# Substitutions in a minibinder against an XRE family regulator

The target was a bacterial XRE family transcriptional regulator.

Target sequence: MWGLGKKRTKLGKFLDKHGRTQQELAKAAGVNKETVSKACSDPDYSPTVKTLSKLMKALRKLDSNVKAEDFFDI

Starting minibinder sequence: SNSKITLEQIANTFKEVLAEGDEDSPDEAVDIIDINAIIAKKTGEYKKGLKILKEMHEMSKNMKDADKYSDGMKQAEKGIAEMRRLIRESQ

Computed backbone of the complex, before any changes:
Amino acid sequence: MWGLGKKRTKLGKFLDKHGRTQQELAKAAGVNKETVSKACSDPDYSPTVKTLSKLMKALRKLDSNVKAEDFFDI
Amino acid sequence: SNSKITLEQIANTFKEVLAEGDEDSPDEAVDIIDINAIIAKKTGEYKKGLKILKEMHEMSKNMKDADKYSDGMKQAEKGIAEMRRLIRESQ
């Protein structure tokens, strides 16, 4: 099992499942890479409403059925 | 998680998105309206969620380029019907 010794959030695991990098998500969503990195490694990360909207738009291209609650405690 | 999105934050963000009025704003408006429904259902704040939906619909209708916000207005209309139903069912 790969793992980099880092804690993975639900978002991080979702990207791994779909074979996508954090940089790919950041580009697709129009958010900076550091934001995606935090969302994938910090279980306490909570996005702003605008960032959440951008992330969910990009994530729905990978799975149209995902909801914000699948990834974030909002 | 240490922080949660509130309905007040949703209303404020919507105002900011419309004020920016860039090419992504119409899509962002639809998403913010959807997040309003998620939060209102999670917190049980159906009347407050309904009030905010009506405000977002009215703000979109009053934009000079309101035609670009038609999807958001349609989403708000769906949300209004849903909140009214939830309010009736909660009484």
């Amino acid at each position: 099992m790969w793992g980099l010794g880092k804690k993975r959030t639900k978002l991080g695991k979702f990207l791994d499942k779909h074979g996508r990098t954090q940089q790919e998500l950041a580009k697709a969503a129009g958010v900076n890479k550091e934001t995606v990195s935090k969302a994938c490694s910090d279980p306490d990360y909570s996005p702003t409403v605008k960032t959440l909207s951008k992330l969910m738009k990009a994530l729905r291209k990978l799975d149209s059925n995902v909801k914000a609650e699948d990834f974030f405690d909002i | 998680s240490n922080s949660k999105i509130t309905l007040e934050q949703i209303a404020n963000t919507f105002k900011e998105v419309l004020a920016e009025g860039d090419e992504d704003s119409p899509d962002e408006a639809v998403d913010i309206i959807d997040i309003n429904a998620i939060i209102a259902k999670k917190t049980g704040e159906y009347k407050k969620g309904l009030k905010i939906l009506k405000e977002m619909h009215e703000m979109s209708k009053n934009m000079k380029d309101a035609d670009k916000y038609s999807d958001g207005m349609k989403q708000a209309e769906k949300g209004i019907a849903e909140m009214r139903r939830l309010i009736r069912e909660s009484q």

All structures and changes in binding described here were predicted, and none was measured.

## Trial 1: D31E

D31E was predicted to boost binding greatly. In the binder's second helix, Asp31 had hydrogen-bonded to target Ser53 and formed a salt bridge with Arg60. Glu31 lost the hydrogen bond but kept the bridge and lay against target Ser53, Met56, Lys57 and Arg60. Its extra methylene probably let it cover more of that helix while still pairing its charge. This variant became the working design.

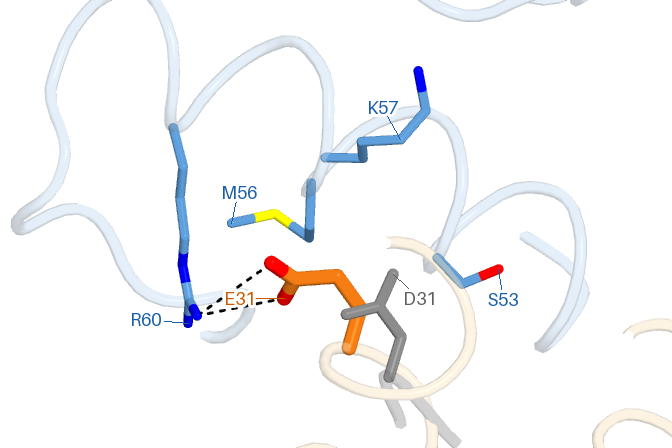
D31E, with the old side chain in gray, the new one in orange, and target Ser53, Met56, Lys57 and Arg60 in blue. In every panel, a dashed line is a polar contact in that particular model; the text follows the consensus of the predictions, so the two can differ.

## Trial 2: K42M

K42M ranked far lower and was dropped. Binder Lys42, further along the second helix, had rested against target Ile74 and hydrogen-bonded to its backbone. Methionine has neither the charge nor the side-chain hydrogen-bond donor, which may matter beside the target's acidic tail. The variant could not be placed reliably on the target, so its contacts were unknown.

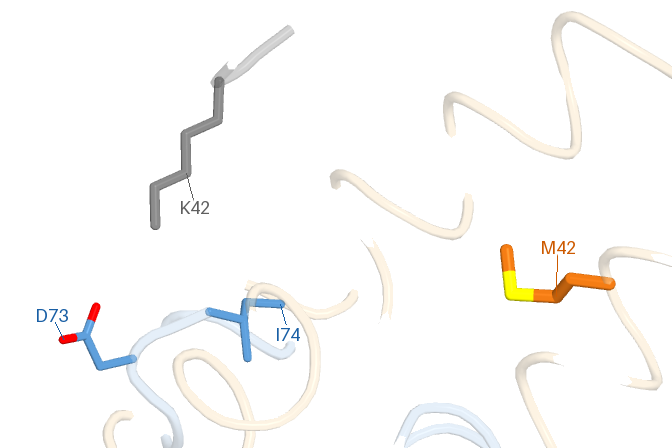
K42M, overlaid on the earlier design's pose, near target Asp73 and Ile74.

## Trial 3: E31Y

The predicted effect of E31Y was strongly negative. Tyrosine touched the same target residues as glutamate but lost the salt bridge to Arg60, and binder Ile38 left target Glu69. A new bridge from binder Asp27 to target Lys57 did not compensate. Position 31 seemed to need charge as well as reach, and Glu31 stayed.

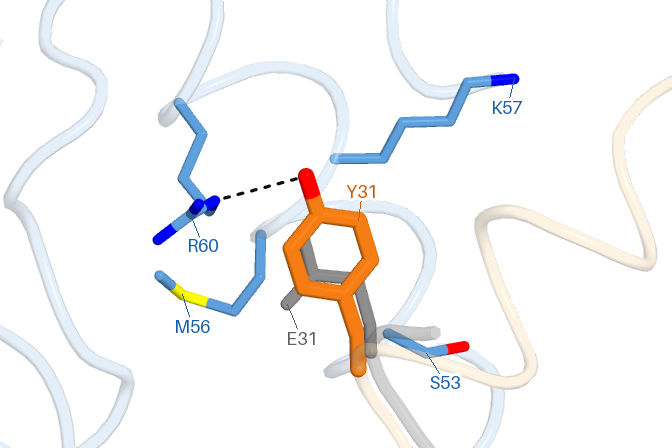
E31Y beside target Ser53, Met56, Lys57 and Arg60.

## Trial 4: T13I/D27W/K42W

T13I/D27W/K42W was predicted to diminish binding sharply and was discarded. In the working design, first-helix Thr13 had touched target Val49 and Lys50, while binder Asp27 and Lys42 had met target Lys57 and Ile74, respectively. No dependable binding arrangement emerged for the variant. Replacing charged residues with bulky tryptophans was a plausible cause, but no single substitution could be blamed.

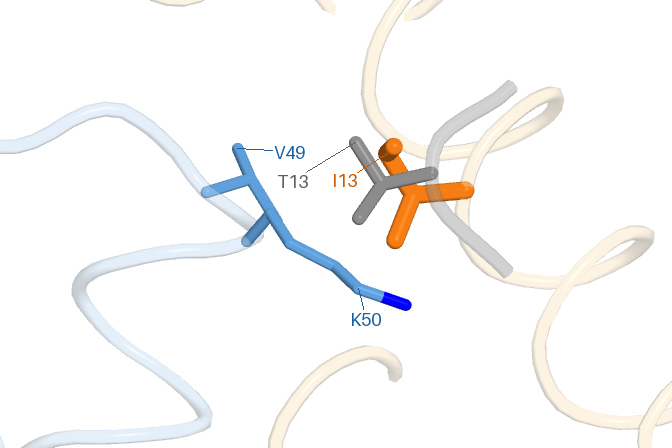
T13I with target Val49 and Lys50.

## Trial 5: S3T/I32S/K42R

With S3T/I32S/K42R, the design ranked far lower and was set aside. Its placement on the target was uncertain. Binder Ser3 had made no consistent contact, whereas Ile32 had leaned on target Val49 and Ser53. Serine would remove most of that hydrophobic surface, and arginine might fit beside target Ile74 differently from lysine despite sharing its charge. These possibilities could not be separated.

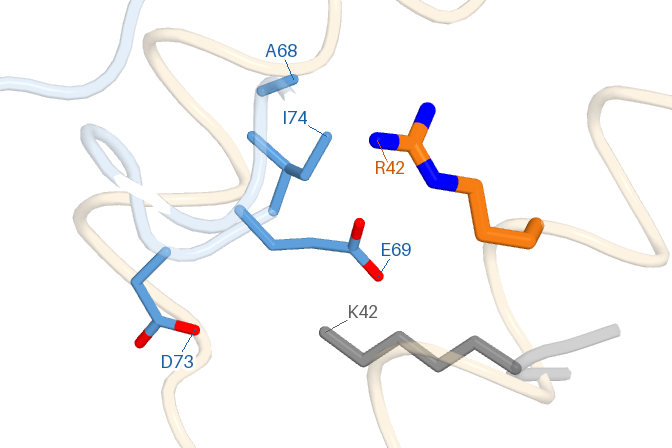
K42R, superimposed on the earlier design's pose, with target Ala68, Glu69, Asp73 and Ile74.

## Trial 6: E28L

E28L had a positive predicted effect. In the second helix, Glu28 had lain against target Lys54 and Lys57, while Leu28 met Ser53 and Lys54. Binder Asp27 also took over from Asp24 in the salt bridge to target Lys57. Leucine can pack against a lysine's hydrocarbon stem, so either that fit or the neighbouring rearrangement may have helped. E28L joined D31E in the working design.

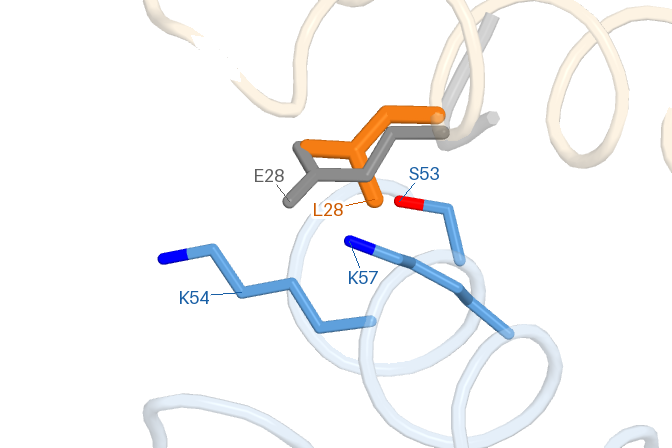
E28L next to target Ser53, Lys54 and Lys57.

## Trial 7: I5Y

I5Y left predicted binding essentially unchanged. In the binder's N-terminal loop, Ile5 had touched target Val49 and Ile74. Tyrosine kept those contacts, reached target Pro47 and Leu52, and hydrogen-bonded to the Pro47 backbone. Binder Lys4 gained a salt bridge to target Asp73, while binder Ile32 shifted from target Val49 to Ser53. The richer contacts brought no clear benefit, and the variant was not adopted.

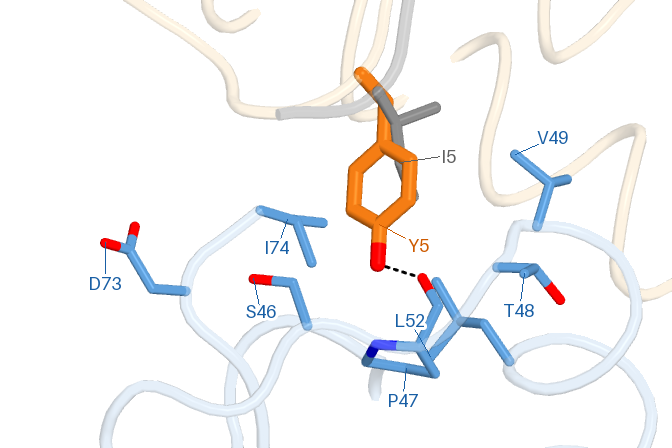
I5Y among target residues including Pro47, Val49, Leu52 and Ile74.

## Trial 8: D27E/I38K/K42M

D27E/I38K/K42M ranked far lower, leaving the working design as it was. Lys38 formed a salt bridge with target Glu69, where isoleucine had only packed. However, Glu27 lost the bridge to target Lys57, and Met42 lost the bridge to target Asp73 while still touching Ile74. K42M was the likeliest culprit given its result alone, although the others may have contributed.

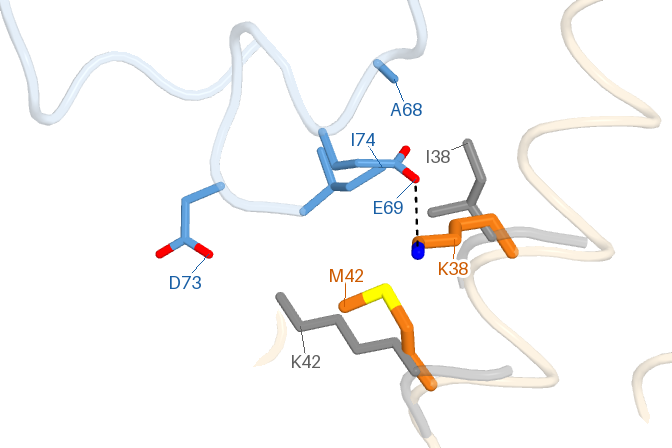
I38K and K42M with target Ala68, Glu69, Asp73 and Ile74.

## Trial 9: Q9E

The predicted effect of Q9E was roughly neutral. Gln9, in the binder's first helix, had only grazed target Val49, whereas Glu9 settled against it and was modelled with a hydrogen bond to its backbone. The cost of stripping water from a carboxylate may have offset that gain. Gln9 was retained.

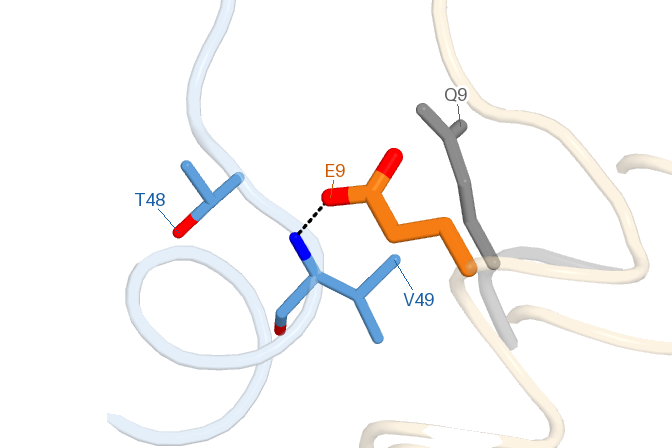
Q9E near target Thr48 and Val49.

## Trial 10: I5L/L28V/I35M

I5L/L28V/I35M was predicted to diminish binding and was not kept. Like the isoleucines they replaced, Leu5 touched target Val49 and Ile74, and Met35 touched target Leu52 and Ser53. The shorter Val28 only skimmed target Ser53 and Lys54, where leucine had packed, and binder Asp27 lost its bridge to target Lys57 as binder Asp24 gained one. Reduced reach at position 28 was a possible, but not isolated, cause.

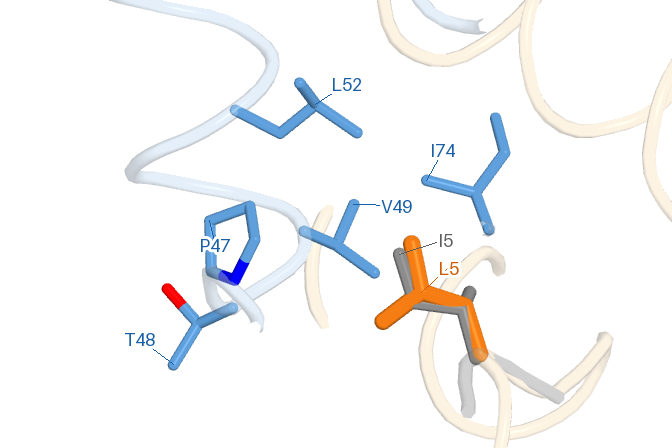
I5L with target Pro47, Thr48, Val49, Leu52 and Ile74.

## Trial 11: I5Y/I10V/I39V

I5Y/I10V/I39V ranked higher. Tyr5 again hydrogen-bonded to the backbone of target Pro47 and spread across Pro47, Thr48, Val49, Leu52 and Ile74. Binder Lys4 replaced Lys42 as the partner of target Asp73. The smaller Val10 and Val39 largely withdrew from target Val49 and Ile74, respectively.

Since I5Y alone had been neutral, one or both valines evidently mattered. They may have made room for the ring, although the contacts did not establish this. All three substitutions entered the working design.

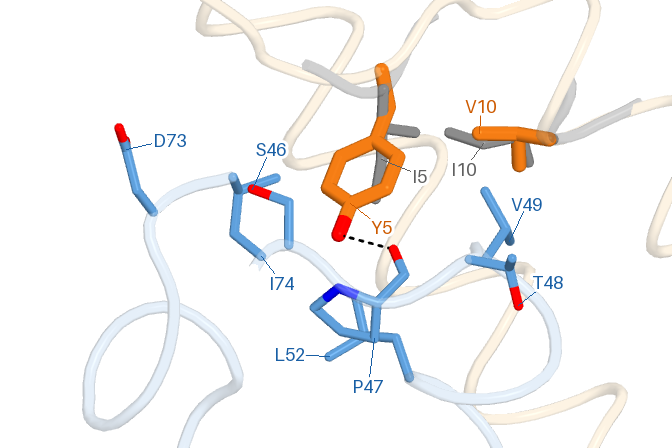
I5Y and I10V among target residues including Pro47, Thr48, Val49, Leu52 and Ile74.

## Trial 12: L28E

The reversal L28E ranked about level with the working design. Leu28 had covered target Ser53, Lys54 and Lys57. Glu28 touched only Lys54 but formed a salt bridge with it, and binder Asp24 gained one with target Lys57. Charge pairing may have balanced the lost packing, suggesting that leucine's earlier advantage depended on its surroundings. Leu28 remained.

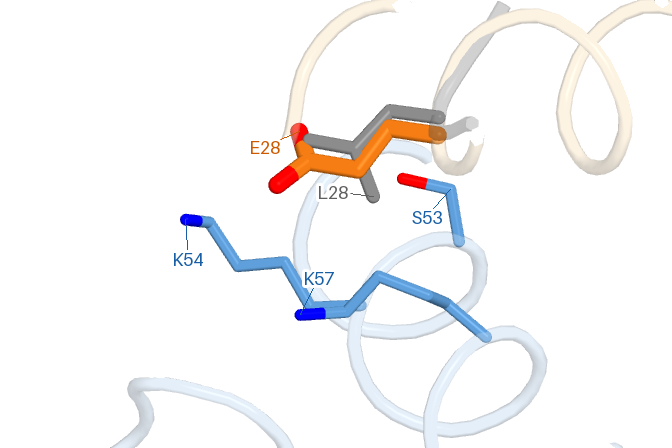
L28E beside target Ser53, Lys54 and Lys57.

## Trial 13: N2D/L28A/I32V

For N2D/L28A/I32V, the predicted effect was negative. Binder position 2 stayed at the fringe of target Ile74. Ala28 kept only faint contact with the target helix that leucine had covered, and Val32 scarcely reached target Ser53, where isoleucine had rested. Shortening both side chains probably loosened this patch, and the variant was dropped.

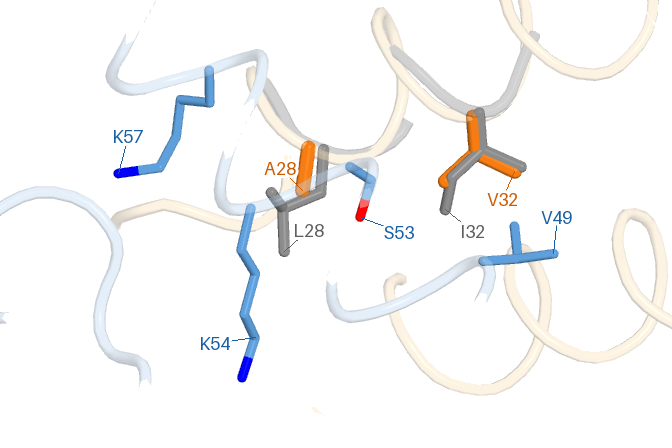
L28A and I32V with target Val49, Ser53, Lys54 and Lys57.

## Trial 14: E20D

E20D made no appreciable difference to predicted binding. From the binder's first helix, either acid formed a salt bridge with target Lys50. Unlike position 31, this site tolerated the shorter side chain, perhaps because the flexible lysine could adjust. The working design kept Glu20.

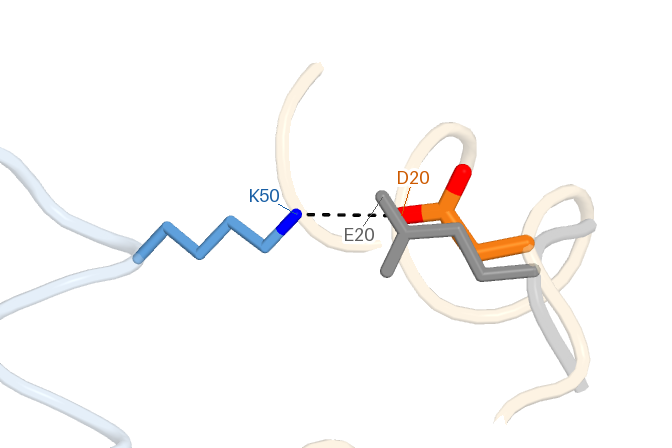
E20D and target Lys50.

## Trial 15: K4M/D24T/E31Y

K4M/D24T/E31Y ranked lower and was not carried forward. Met4 touched target Ser46, Pro47 and Ile74 but gave up the salt bridge to Asp73, and Thr24 lost contact with target Lys57. Tyr31 hydrogen-bonded to target Arg60 in place of glutamate's salt bridge, and binder Asp34 also lost its bridge to that arginine. This agreed with the result for E31Y alone, though the other losses could have contributed.

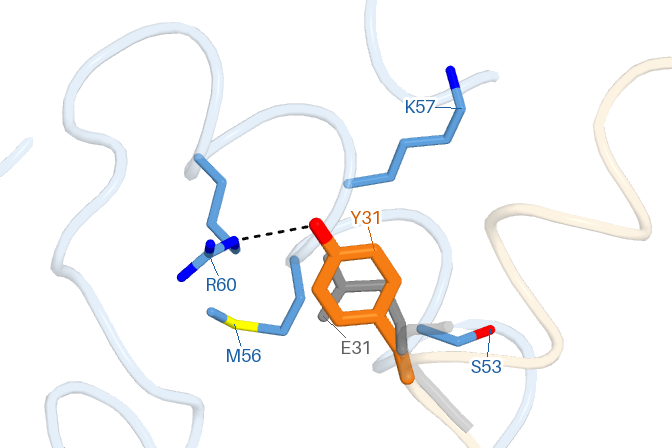
E31Y facing target Ser53, Met56, Lys57 and Arg60.

## Trial 16: K4R/Q9E/I33T

K4R/Q9E/I33T was predicted neither to boost nor to diminish binding noticeably. Arg4 preserved lysine's contacts with target Asp73 and Ile74 and added hydrogen bonds to Ser46 and the Asp44 backbone. Binder position 9 still only brushed target Val49, and position 33 remained without a stable partner. Hydrogen bonds between loops compete with water, which may explain their lack of effect. The working design was unchanged.

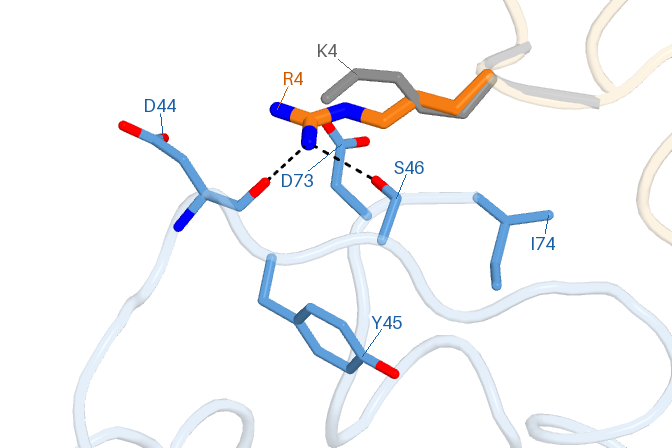
K4R near target Asp44, Tyr45, Ser46, Asp73 and Ile74.

## The final design: I5Y/I10V/E28L/D31E/I39V

The best design overall came from trial 11. It ranked far higher than the start, and its interface was predicted with confidence.

Final sequence: SNSKYTLEQVANTFKEVLAEGDEDSPDLAVEIIDINAIVAKKTGEYKKGLKILKEMHEMSKNMKDADKYSDGMKQAEKGIAEMRRLIRESQ

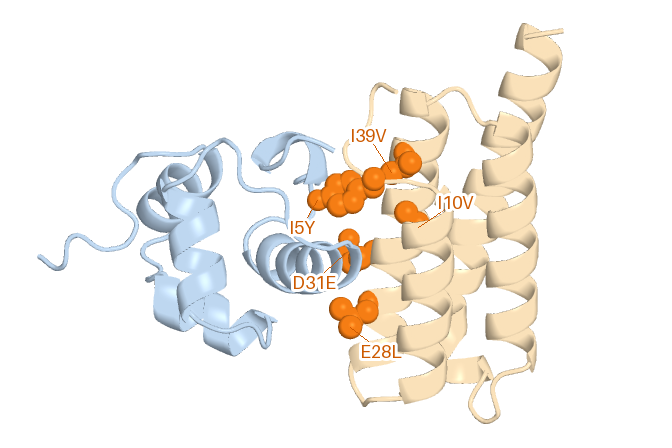
The whole final complex, with the target in pale blue, the binder in pale orange and side chains that differ from the start as orange spheres.

## What this target wants from a binder

Along the target helix from Ser53 to Arg60, the predictions most clearly favored glutamate at binder position 31, apparently for its combination of length and charge. Nearby, they favored keeping Leu28, Ile32 and Ile35, although glutamate served about equally at 28 in the final background.

Around target Pro47, Val49 and Ile74, they favored binder Tyr5 when accompanied by Val10 and Val39. Complementary charges bordered these patches: either acid at binder position 20 for target Lys50, and lysine or arginine at position 4 for target Asp73. Lysine was preferred at position 42, beside target Ile74.

The predictions argued against methionine at 42 and against aspartate or tyrosine at 31. Less directly, combined substitutions warned against shrinking positions 28 and 32 or placing tryptophans at 27 and 42. Extra hydrogen bonds from positions 4, 5 or 9 were not enough by themselves to raise predicted binding.